A tyrosine on a β-strand, accompanied by a patch of hydrophobic side chains and a border of charged ones, marked the site addressed here on the chemotaxis phosphatase CheX from Marinitoga. The binder was a helical minibinder of 65 residues. All structures and binding effects described below were predicted by a model, and none is an experimental observation.

The target sequence was: MERKKIIIGIKKSETVLRNLTGMDIIMEFDKLLISKLNNIINNKSYTLYQTAISKEKKWDFYFTMLSDEFLKFLALVEHYSQIDTIEAEDVLDSFLEIGNIICGNVISVLTSGHNEVKFAIPILLKSSEIKSLTVNAIKIKFEVKETDITGYLLFAFNEGDRNVY

The starting binder was: MELTEKQVEELVRQFAQAMEYGINEEGKTPKQVKINILIAYMDEFGPDSFEVFQLIKKKYEEAQQ

Predicted structure:
């Protein structure tokens, strides 16, 4: 796995999120590696799945929010939206947007910004779809400077050759 | 996740009870109560909890019209 390129993609995502939200958000690659995604995520988590394809390659992205992190993501969303009526759906929508930004920046680094890549609409995985996920996950920690808002998400992806026709 | 109509009706009733109790007895906002219900659904329904929550919340809101 190209760890350096993933770290660069995460740092680009930090910049995009700062510009979009006005928050002084920091995103870090946590050194604590988590091996198999399916060993960690069952029961009390949400996993978003997104694919990206080019002519030659396919990428599968997985973004997991554990239930313990839900209130921390709620605090993040409340901080930048300033909307009194934040709903549970808004937390998941914001989590999806963070995932999309990370996907886009990681792909940009992996392809050196030159490949035409199509992204599928992300889906929330069902229980039956999660238990077969053997991809290795890493932590991405987030924090907002000068606040107590902090949390993490689990990120995993696969890169493979695309079957043509 | 497959729920019978009877199970859905019971979940809507429990949702309404939780909303009434949380707001009137605990002084919570509707948002706070709904978030607590979703967290309880995560324990009960796991990864399928959001789909169940959306269904039950929609039916609860329709019944409040």
């Amino acid at each position: 796995m190209e760890r350096k390129k993933i770290i660069i993609g995460i740092k680009k995502s930090e910049t995009v999120l700062r510009n979009l939200t006005g928050m002084d958000i920091i995103m870090e690659f946590d050194k604590l590696l988590i091996s198999k995604l399916n060993n960690i995520i069952n029961n009390k988590s949400y996993t978003l799945y997104q694919t990206a394809i080019s002519k030659e390659k396919k990428w599968d992205f997985y973004f997991t929010m554990l239930s313990d992190e839900f209130l921390k993501f709620l605090a993040l969303v409340e901080h930048y939206s300033q909307i009194d009526t934040i709903e549970a759906e808004d937390v998941l929508d914001s989590f999806l947007e963070i995932g999309n930004i990370i996907c886009g920046n990681v792909i940009s680094v992996l392809t050196s910004g030159h490949n035409e890549v199509k992204f599928a609409i992300p889906i929330l995985l069902k229980s039956s779809e999660i238990k077969s996920l053997t991809v290795n996950a890493i932590k991405i920690k987030f924090e907002v400077k000068e606040t107590d808002i902090t949390g993490y998400l689990l990120f995993a992806f696969n890169e493979g050759d695309r079957n043509v026709y | 996740m497959e729920l019978t109509e009877k199970q859905v009706e019971e979940l809507v009733r429990q949702f309404a009870q939780a909303m009434e109790y949380g707001i009137n007895e605990e002084g919570k906002t509707p948002k706070q109560v709904k978030i607590n219900i979703l967290i309880a659904y995560m324990d009960e329904f796991g990864p399928d909890s959001f789909e169940v929550f959306q269904l039950i919340k929609k039916k609860y809101e329709e019944a409040q019209q």

In the starting model, the binder's second helix laid Ile35, Leu38 and Ile39 against target Leu74, Phe70 and Leu71, respectively, and Met42 against target Tyr46, Ser67 and Phe70. From its third helix, Ser49 hydrogen-bonded to that tyrosine and Phe50 rested against it. Each candidate was made from the running best, and its edits were carried forward only if predicted binding improved.

Predicted affinity after p.Lys34Ser, p.Glu51Lys and p.Phe53Leu stood below that of the starting design. Binder Glu51 had formed a salt bridge with target Lys126, binder Phe53 had rested on target Ala88, and binder Lys34 had grazed target Glu87. The candidate could not be placed reliably. Setting one lysine opposite another may have caused repulsion, although the three edits could not be separated.

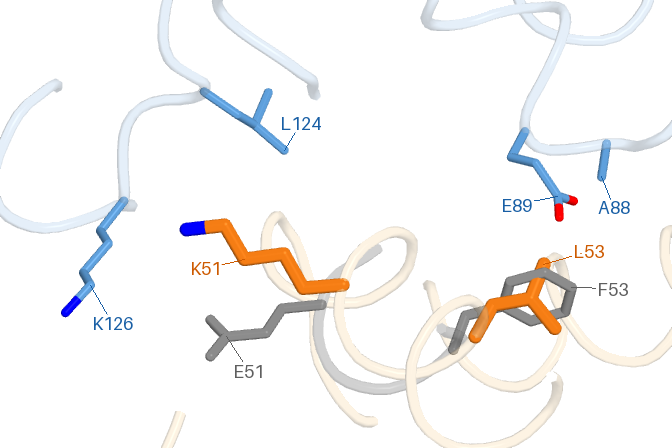
Edits p.Phe53Leu and p.Glu51Lys near target Ala88, Glu89 and Lys126, with old side chains in gray, new ones in orange and target residues in blue. Each close-up shows one of several predicted models, with close polar atoms joined by dashes; only those that persist from model to model count as bonds in the text.

The pair p.Met42Trp and p.Asp48Tyr read as a probable loss in computed affinity. Binder Met42 had fitted against target Tyr46, while Asp48, at the start of the binder's third helix, had hydrogen-bonded to the backbone and side chain of target Ser127. No dependable complex emerged, perhaps because bulky rings crowded the first site or broke the bonds at the second.

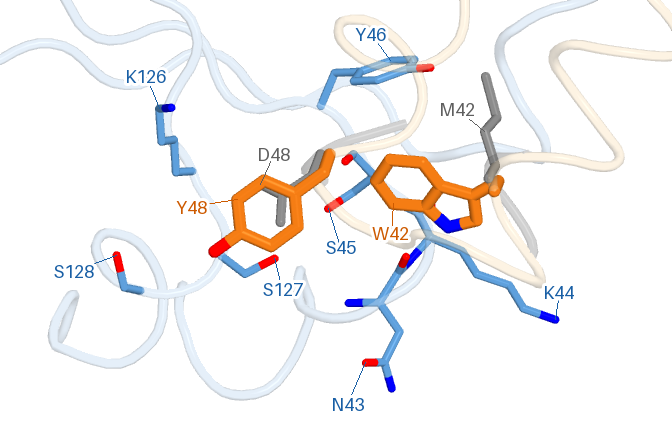
Edits p.Met42Trp and p.Asp48Tyr, overlaid on the earlier pose, near target Lys44, Tyr46 and Ser127.

The candidate with p.Gln7Glu and p.Ile35Met was predicted to gain affinity and became the running best. Binder position 35 exchanged target Leu74 for Ile86, Ala88 and Val91, while position 7, in the first helix, made no lasting contact either way. Binder Leu38 moved from target Phe70 to Ala88, binder Lys31 gave up a salt bridge with target Glu78 and met Glu87, and binder Lys34 gained a bridge to target Glu89. The flexible methionine plausibly let the second helix settle toward this stretch of the target, though it was not tested alone.

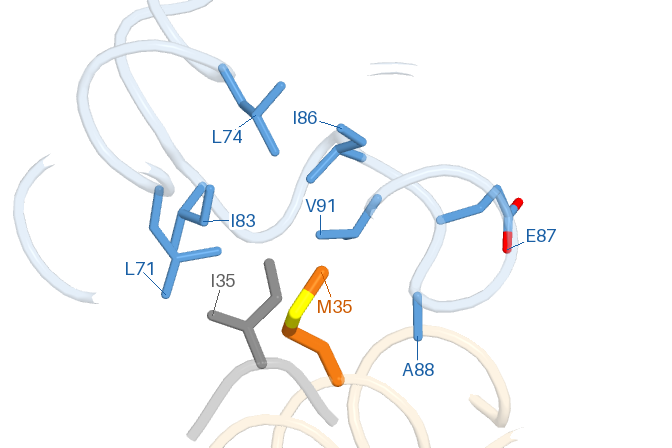
Edit p.Ile35Met among target Leu74, Ile86, Ala88 and Val91.

Carrying p.Lys34Arg and p.Gln54Lys, the binder roughly matched the running best in modelled binding, and neither edit was kept. The salt bridge from binder position 34 switched from target Glu89 to Glu87, suggesting that one acidic partner could stand in for the other. Binder position 54 remained unengaged, and binder Met42 lost a contact with target Leu71.

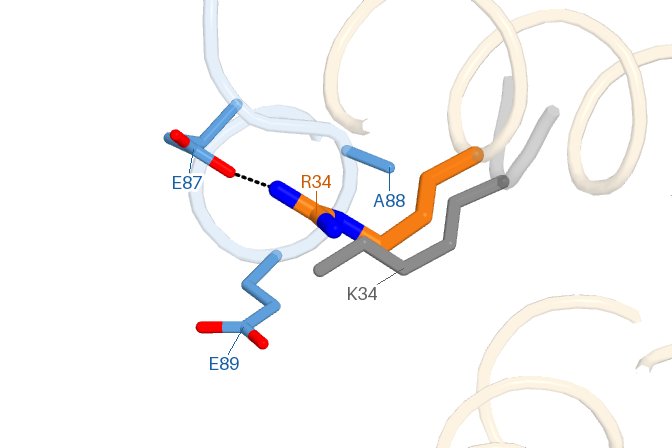
Edit p.Lys34Arg beside target Glu87, Ala88 and Glu89.

Introduced together, p.Lys34Arg and p.Met35Ser were a predicted setback for binding and left the binder's placement uncertain. Since the arginine had just been tolerated, suspicion fell on the serine, which was probably too small and polar to replace binder Met35 against target Ile86, Ala88 and Val91.

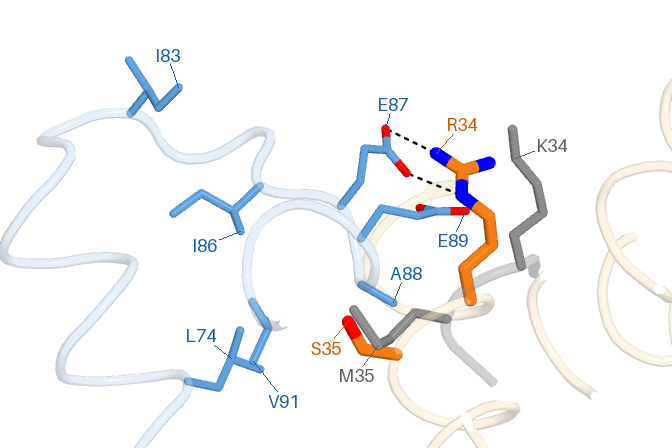
Edits p.Met35Ser and p.Lys34Arg near target Ile86, Glu87, Glu89 and Val91.

Computed affinity after p.Asp48Leu stood far below that of the running best. Binder Asp48 had hydrogen-bonded to both the backbone and the side chain of target Ser127, and without it no convincing complex was found. Leucine resembles aspartate in shape but has no side-chain acceptor, so this single edit pointed to those bonds as an anchor.

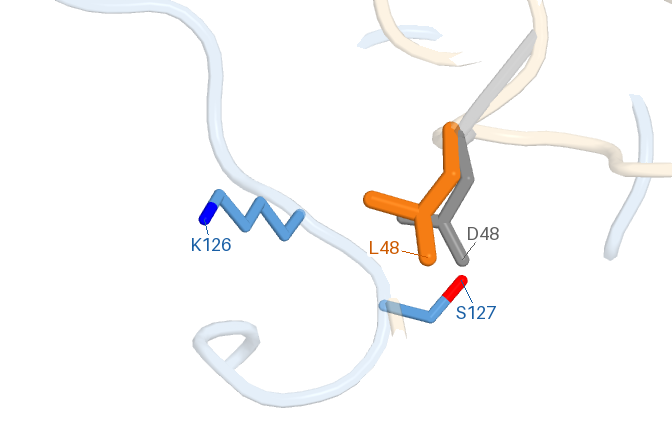
Edit p.Asp48Leu, superimposed on the earlier pose, beside target Lys126 and Ser127.

The combination of p.Lys31Arg, p.Glu44Arg and p.Phe50Glu read as a large loss in predicted affinity. Binder Phe50 had nestled among target Tyr46, Val91, Leu92 and Leu124, binder Lys31 had hydrogen-bonded to the backbone of target Thr85, and binder Glu44 had lacked a regular partner. The new contacts could not be established, but a carboxylate in a hydrophobic pocket seemed the likeliest cause.

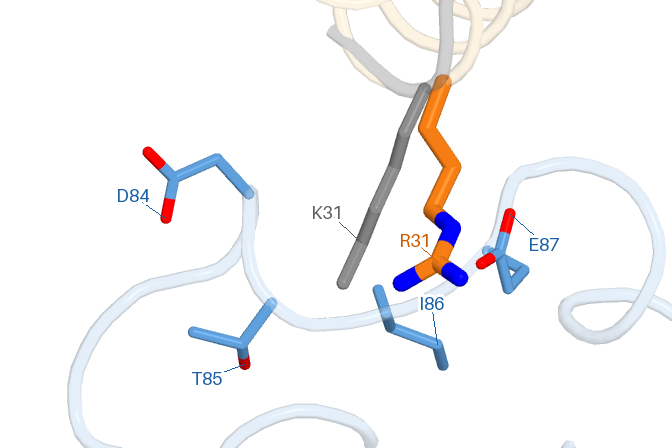
Edit p.Lys31Arg, overlaid on the earlier pose, near target Asp84, Thr85, Ile86 and Glu87.

The p.Leu38Val candidate was predicted to lose affinity. Binder Leu38 had reached from the second helix to target Ala88 and Val91, whereas the valine version had no well-defined position on the target. Valine is shorter and branches next to the backbone, so it may have both fallen short of that surface and suited the helix less well.

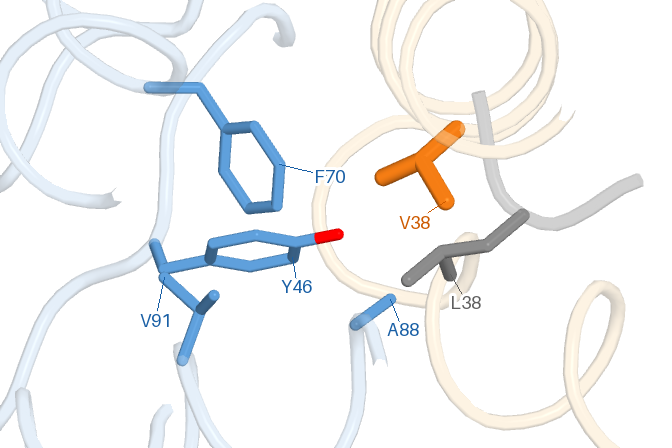
Edit p.Leu38Val among target Tyr46, Phe70, Ala88 and Val91.

With p.Pro47Lys and p.Phe50Arg, the binder greatly underperformed the running best in modelled binding. Pro47, in the loop between the binder's second and third helices, had touched target Asn43 and Ser127, and binder Phe50 had filled the pocket beside target Tyr46. No trustworthy arrangement was obtained. Burying a charge, loosening the loop, or both could have been responsible.

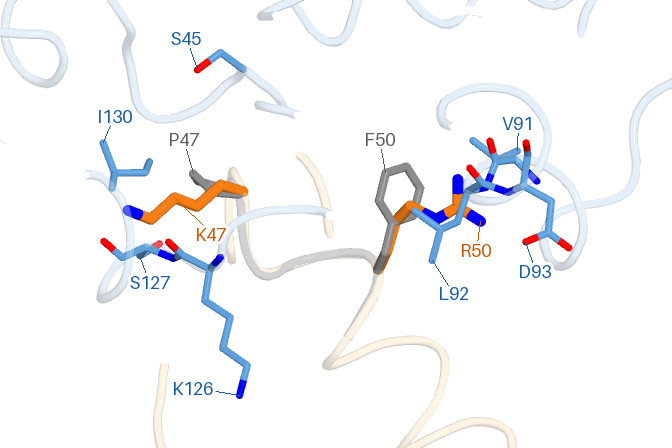
Edits p.Phe50Arg and p.Pro47Lys, placed on the earlier pose, near target Val91, Leu92, Ser127 and Ile130.

Made jointly, p.Met35Tyr and p.Pro47Leu were a severe setback for predicted binding, and the model could not settle on a complex. A rigid tyrosine may have fitted poorly where binder Met35 had met target Ile86, Ala88 and Val91. Equally, leucine would have lacked the backbone restraint that proline gave the loop facing target Asn43 and Ser127.

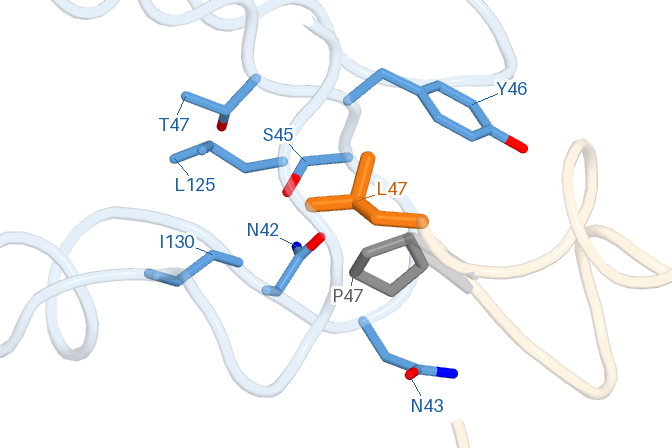
Edit p.Pro47Leu, overlaid on the earlier pose, near target Asn43, Tyr46 and Ile130.

Predicted affinity after p.Asn24Lys stood above that of the running best, and the edit was carried forward. Neither side chain at this position in the binder's first helix held a steady contact with the target. A hydrogen bond appeared elsewhere, between the backbone of binder Gly46 and target Tyr46, but the contacts did not show how the edit produced its gain.

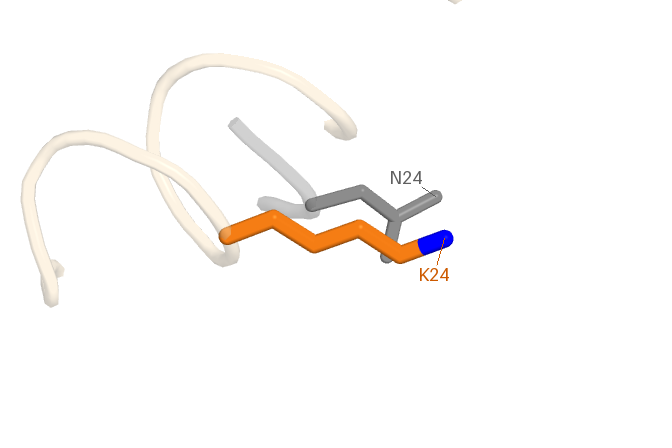
Edit p.Asn24Lys, with no target residue near enough to be drawn.

Taken together, p.Leu38Val, p.Pro47Tyr and p.Glu51Tyr amounted to a large expected loss in affinity, with no reliable bound geometry. Shortening binder Leu38 had already been unfavorable alone, and binder Glu51 by now only brushed target Lys126. The further loss may therefore have come from replacing binder Pro47 against target Asn43 and Ser127, although that edit was not isolated.

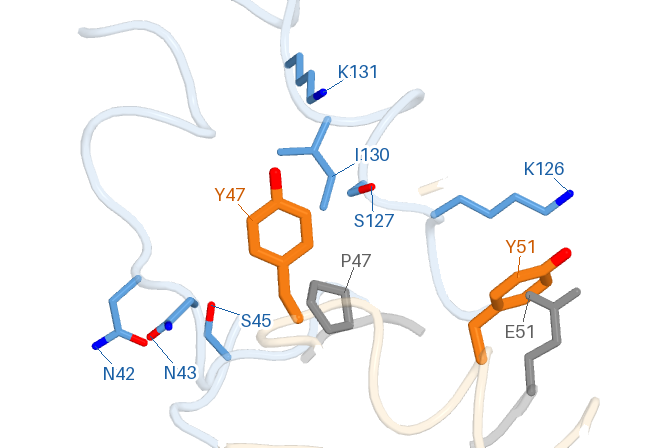
Edits p.Pro47Tyr and p.Glu51Tyr near target Asn43, Lys126, Ser127 and Ile130.

The p.Gln54Phe candidate was predicted to gain affinity and became the running best. Gln54, on the binder's third helix, had scarcely reached target Leu92, whereas phenylalanine lay against both Leu92 and Glu89. The ring apparently extended the hydrophobic interface, outweighing a lost contact between binder Met35 and target Ala88.

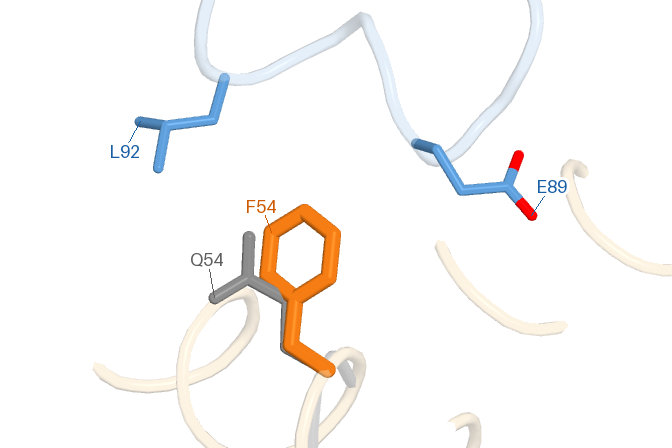
Edit p.Gln54Phe beside target Glu89 and Leu92.

Bearing p.Gly46Leu and p.Phe50Pro, the binder fell far short of the running best in computed binding. Both binder residues had engaged target Tyr46, Gly46 through its backbone and Phe50 from the adjoining pocket, and the candidate could not be positioned with confidence. Proline probably left the pocket underfilled and may have distorted the third helix, while leucine may have resisted a loop conformation open to glycine.

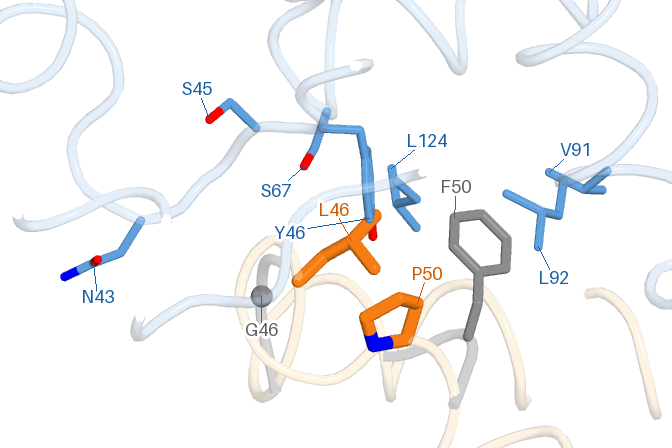
Edits p.Phe50Pro and p.Gly46Leu, superimposed on the earlier pose, near target Tyr46, Val91, Leu92 and Leu124.

Introduced alone, p.Phe50Ala was a major setback for predicted binding. Alanine still touched target Tyr46 but no longer reached Val91, Leu92 or Leu124. Binder Met42 also lost target Leu71, and binder Gly46 its hydrogen bond, although binder Met35 regained target Ala88. Because alanine is uncharged and suits a helix, the emptied pocket offered the simplest explanation.

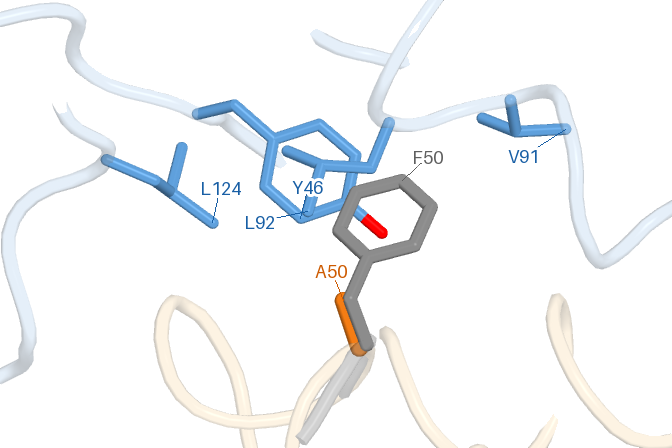
Edit p.Phe50Ala among target Tyr46, Val91, Leu92 and Leu124.

Modelled affinity after p.Met42Lys lay far below that of the running best. Binder Met42 had contacted target Tyr46, Phe70 and Leu71. Lysine kept only the tyrosine and added a hydrogen bond to the backbone of target Lys44, while the bond from binder Gly46 disappeared. The new polar contact seemingly could not repay the lost hydrophobic packing.

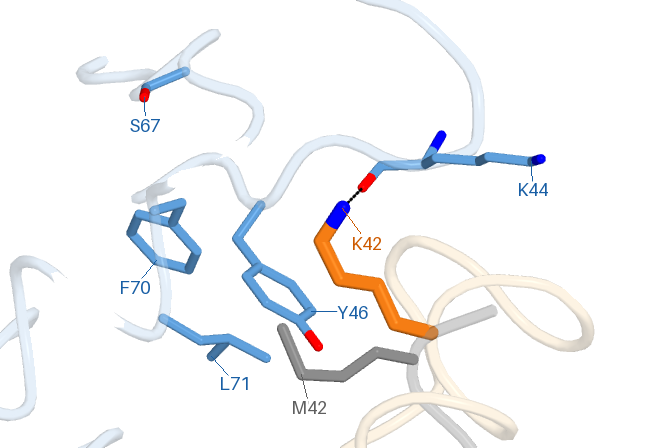
Edit p.Met42Lys among target Lys44, Tyr46, Phe70 and Leu71.

The set p.Phe15Trp, p.Pro30Ala and p.Met35Leu read as a probable gain in computed affinity, and all three were kept. At binder position 35, methionine had met target Ile86 and Val91, whereas leucine met Asp84, Ile86 and Ala88. Binder positions 15 and 30 had no persistent target contact before or after, and binder Gly46 lost its hydrogen bond. The leucine may have fitted better, or the other edits may have steadied the fold, so none could be credited individually.

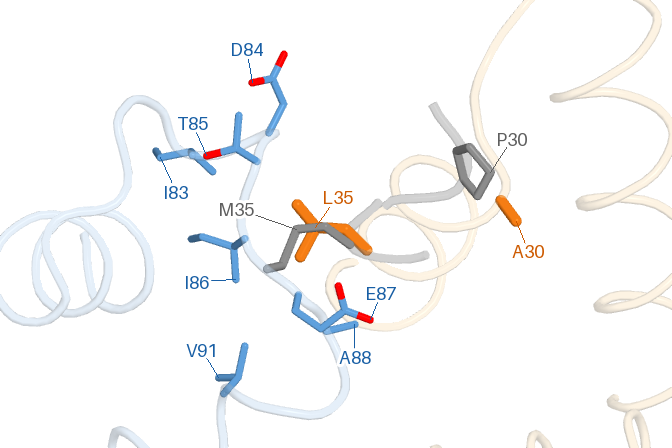
Edits p.Met35Leu and p.Pro30Ala near target Asp84, Ile86, Ala88 and Val91.

The candidate with p.Phe50Leu and p.Leu55Lys was expected to gain affinity and replaced the running best. Binder Leu50 retained target Tyr46, Val91, Leu92 and Leu124, suggesting that the pocket needed hydrophobic bulk but not necessarily a ring. Binder position 55 stayed unengaged, and binder Leu35 lost target Ala88. The contacts thus did not explain the gain or assign it to either edit.

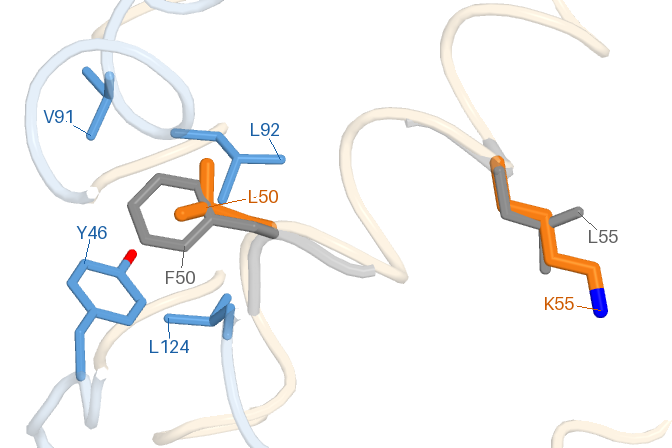
Edits p.Phe50Leu and p.Leu55Lys, with target Tyr46, Val91, Leu92 and Leu124.

Carrying p.Leu50Lys, the binder underperformed the running best by a wide margin in predicted binding. Leucine had occupied the pocket formed by target Tyr46, Val91, Leu92 and Leu124, and lysine yielded no credible complex. Despite its long aliphatic stem, its terminal charge was presumably too costly to bury there.

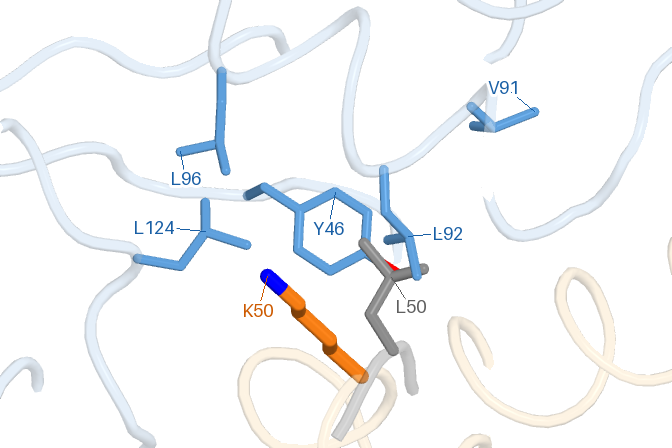
Edit p.Leu50Lys among target Tyr46, Val91, Leu92, Leu96 and Leu124.

The best design overall was the one completed by p.Phe50Leu and p.Leu55Lys, which also carried p.Gln7Glu, p.Phe15Trp, p.Asn24Lys, p.Pro30Ala, p.Ile35Leu (by way of methionine) and p.Gln54Phe. It was predicted to bind far better than the starting design, and its interface was modelled with confidence.

Its sequence was: MELTEKEVEELVRQWAQAMEYGIKEEGKTAKQVKLNILIAYMDEFGPDSLEVFFKIKKKYEEAQQ

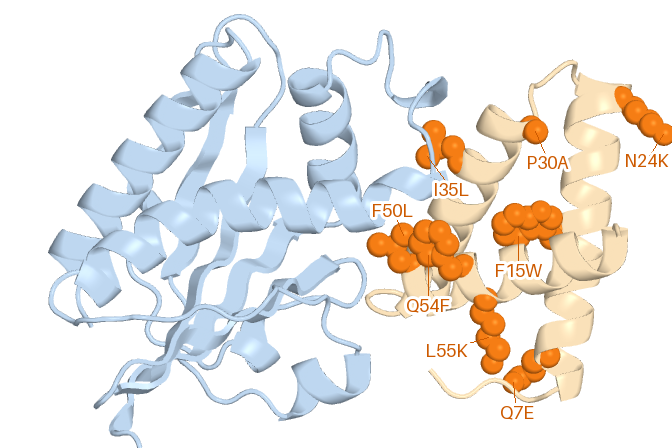
The whole final complex, with the target in pale blue, the binder in pale orange and side chains that differ from the start as orange spheres.

The predictions favored a hydrophobic center built around target Tyr46. Binder position 50 called for leucine or phenylalanine to reach target Val91, Leu92 and Leu124, and phenylalanine at binder position 54 extended that surface. On the binder's second helix, methionine was preferred to lysine at 42 and leucine to valine at 38, while leucine or methionine at 35 accompanied gains. Around this center, binder Asp48 against target Ser127 was the best-supported polar anchor. Binder Lys31, Lys34 and Asp43 formed salt bridges with target Glu87, Glu89 and Lys44, respectively, and binder Ser49 hydrogen-bonded to target Tyr46, although none of these was tested alone.

The changes to avoid in the binder, according to the same predictions, were a charge or a very small side chain at 50, lysine at 42, a shortened residue at 38 and loss of the carboxylate at 48. Less certainly, because they came only in combination with other edits, serine or tyrosine at 35 and replacements of the loop residues Gly46 and Pro47 were also disfavored.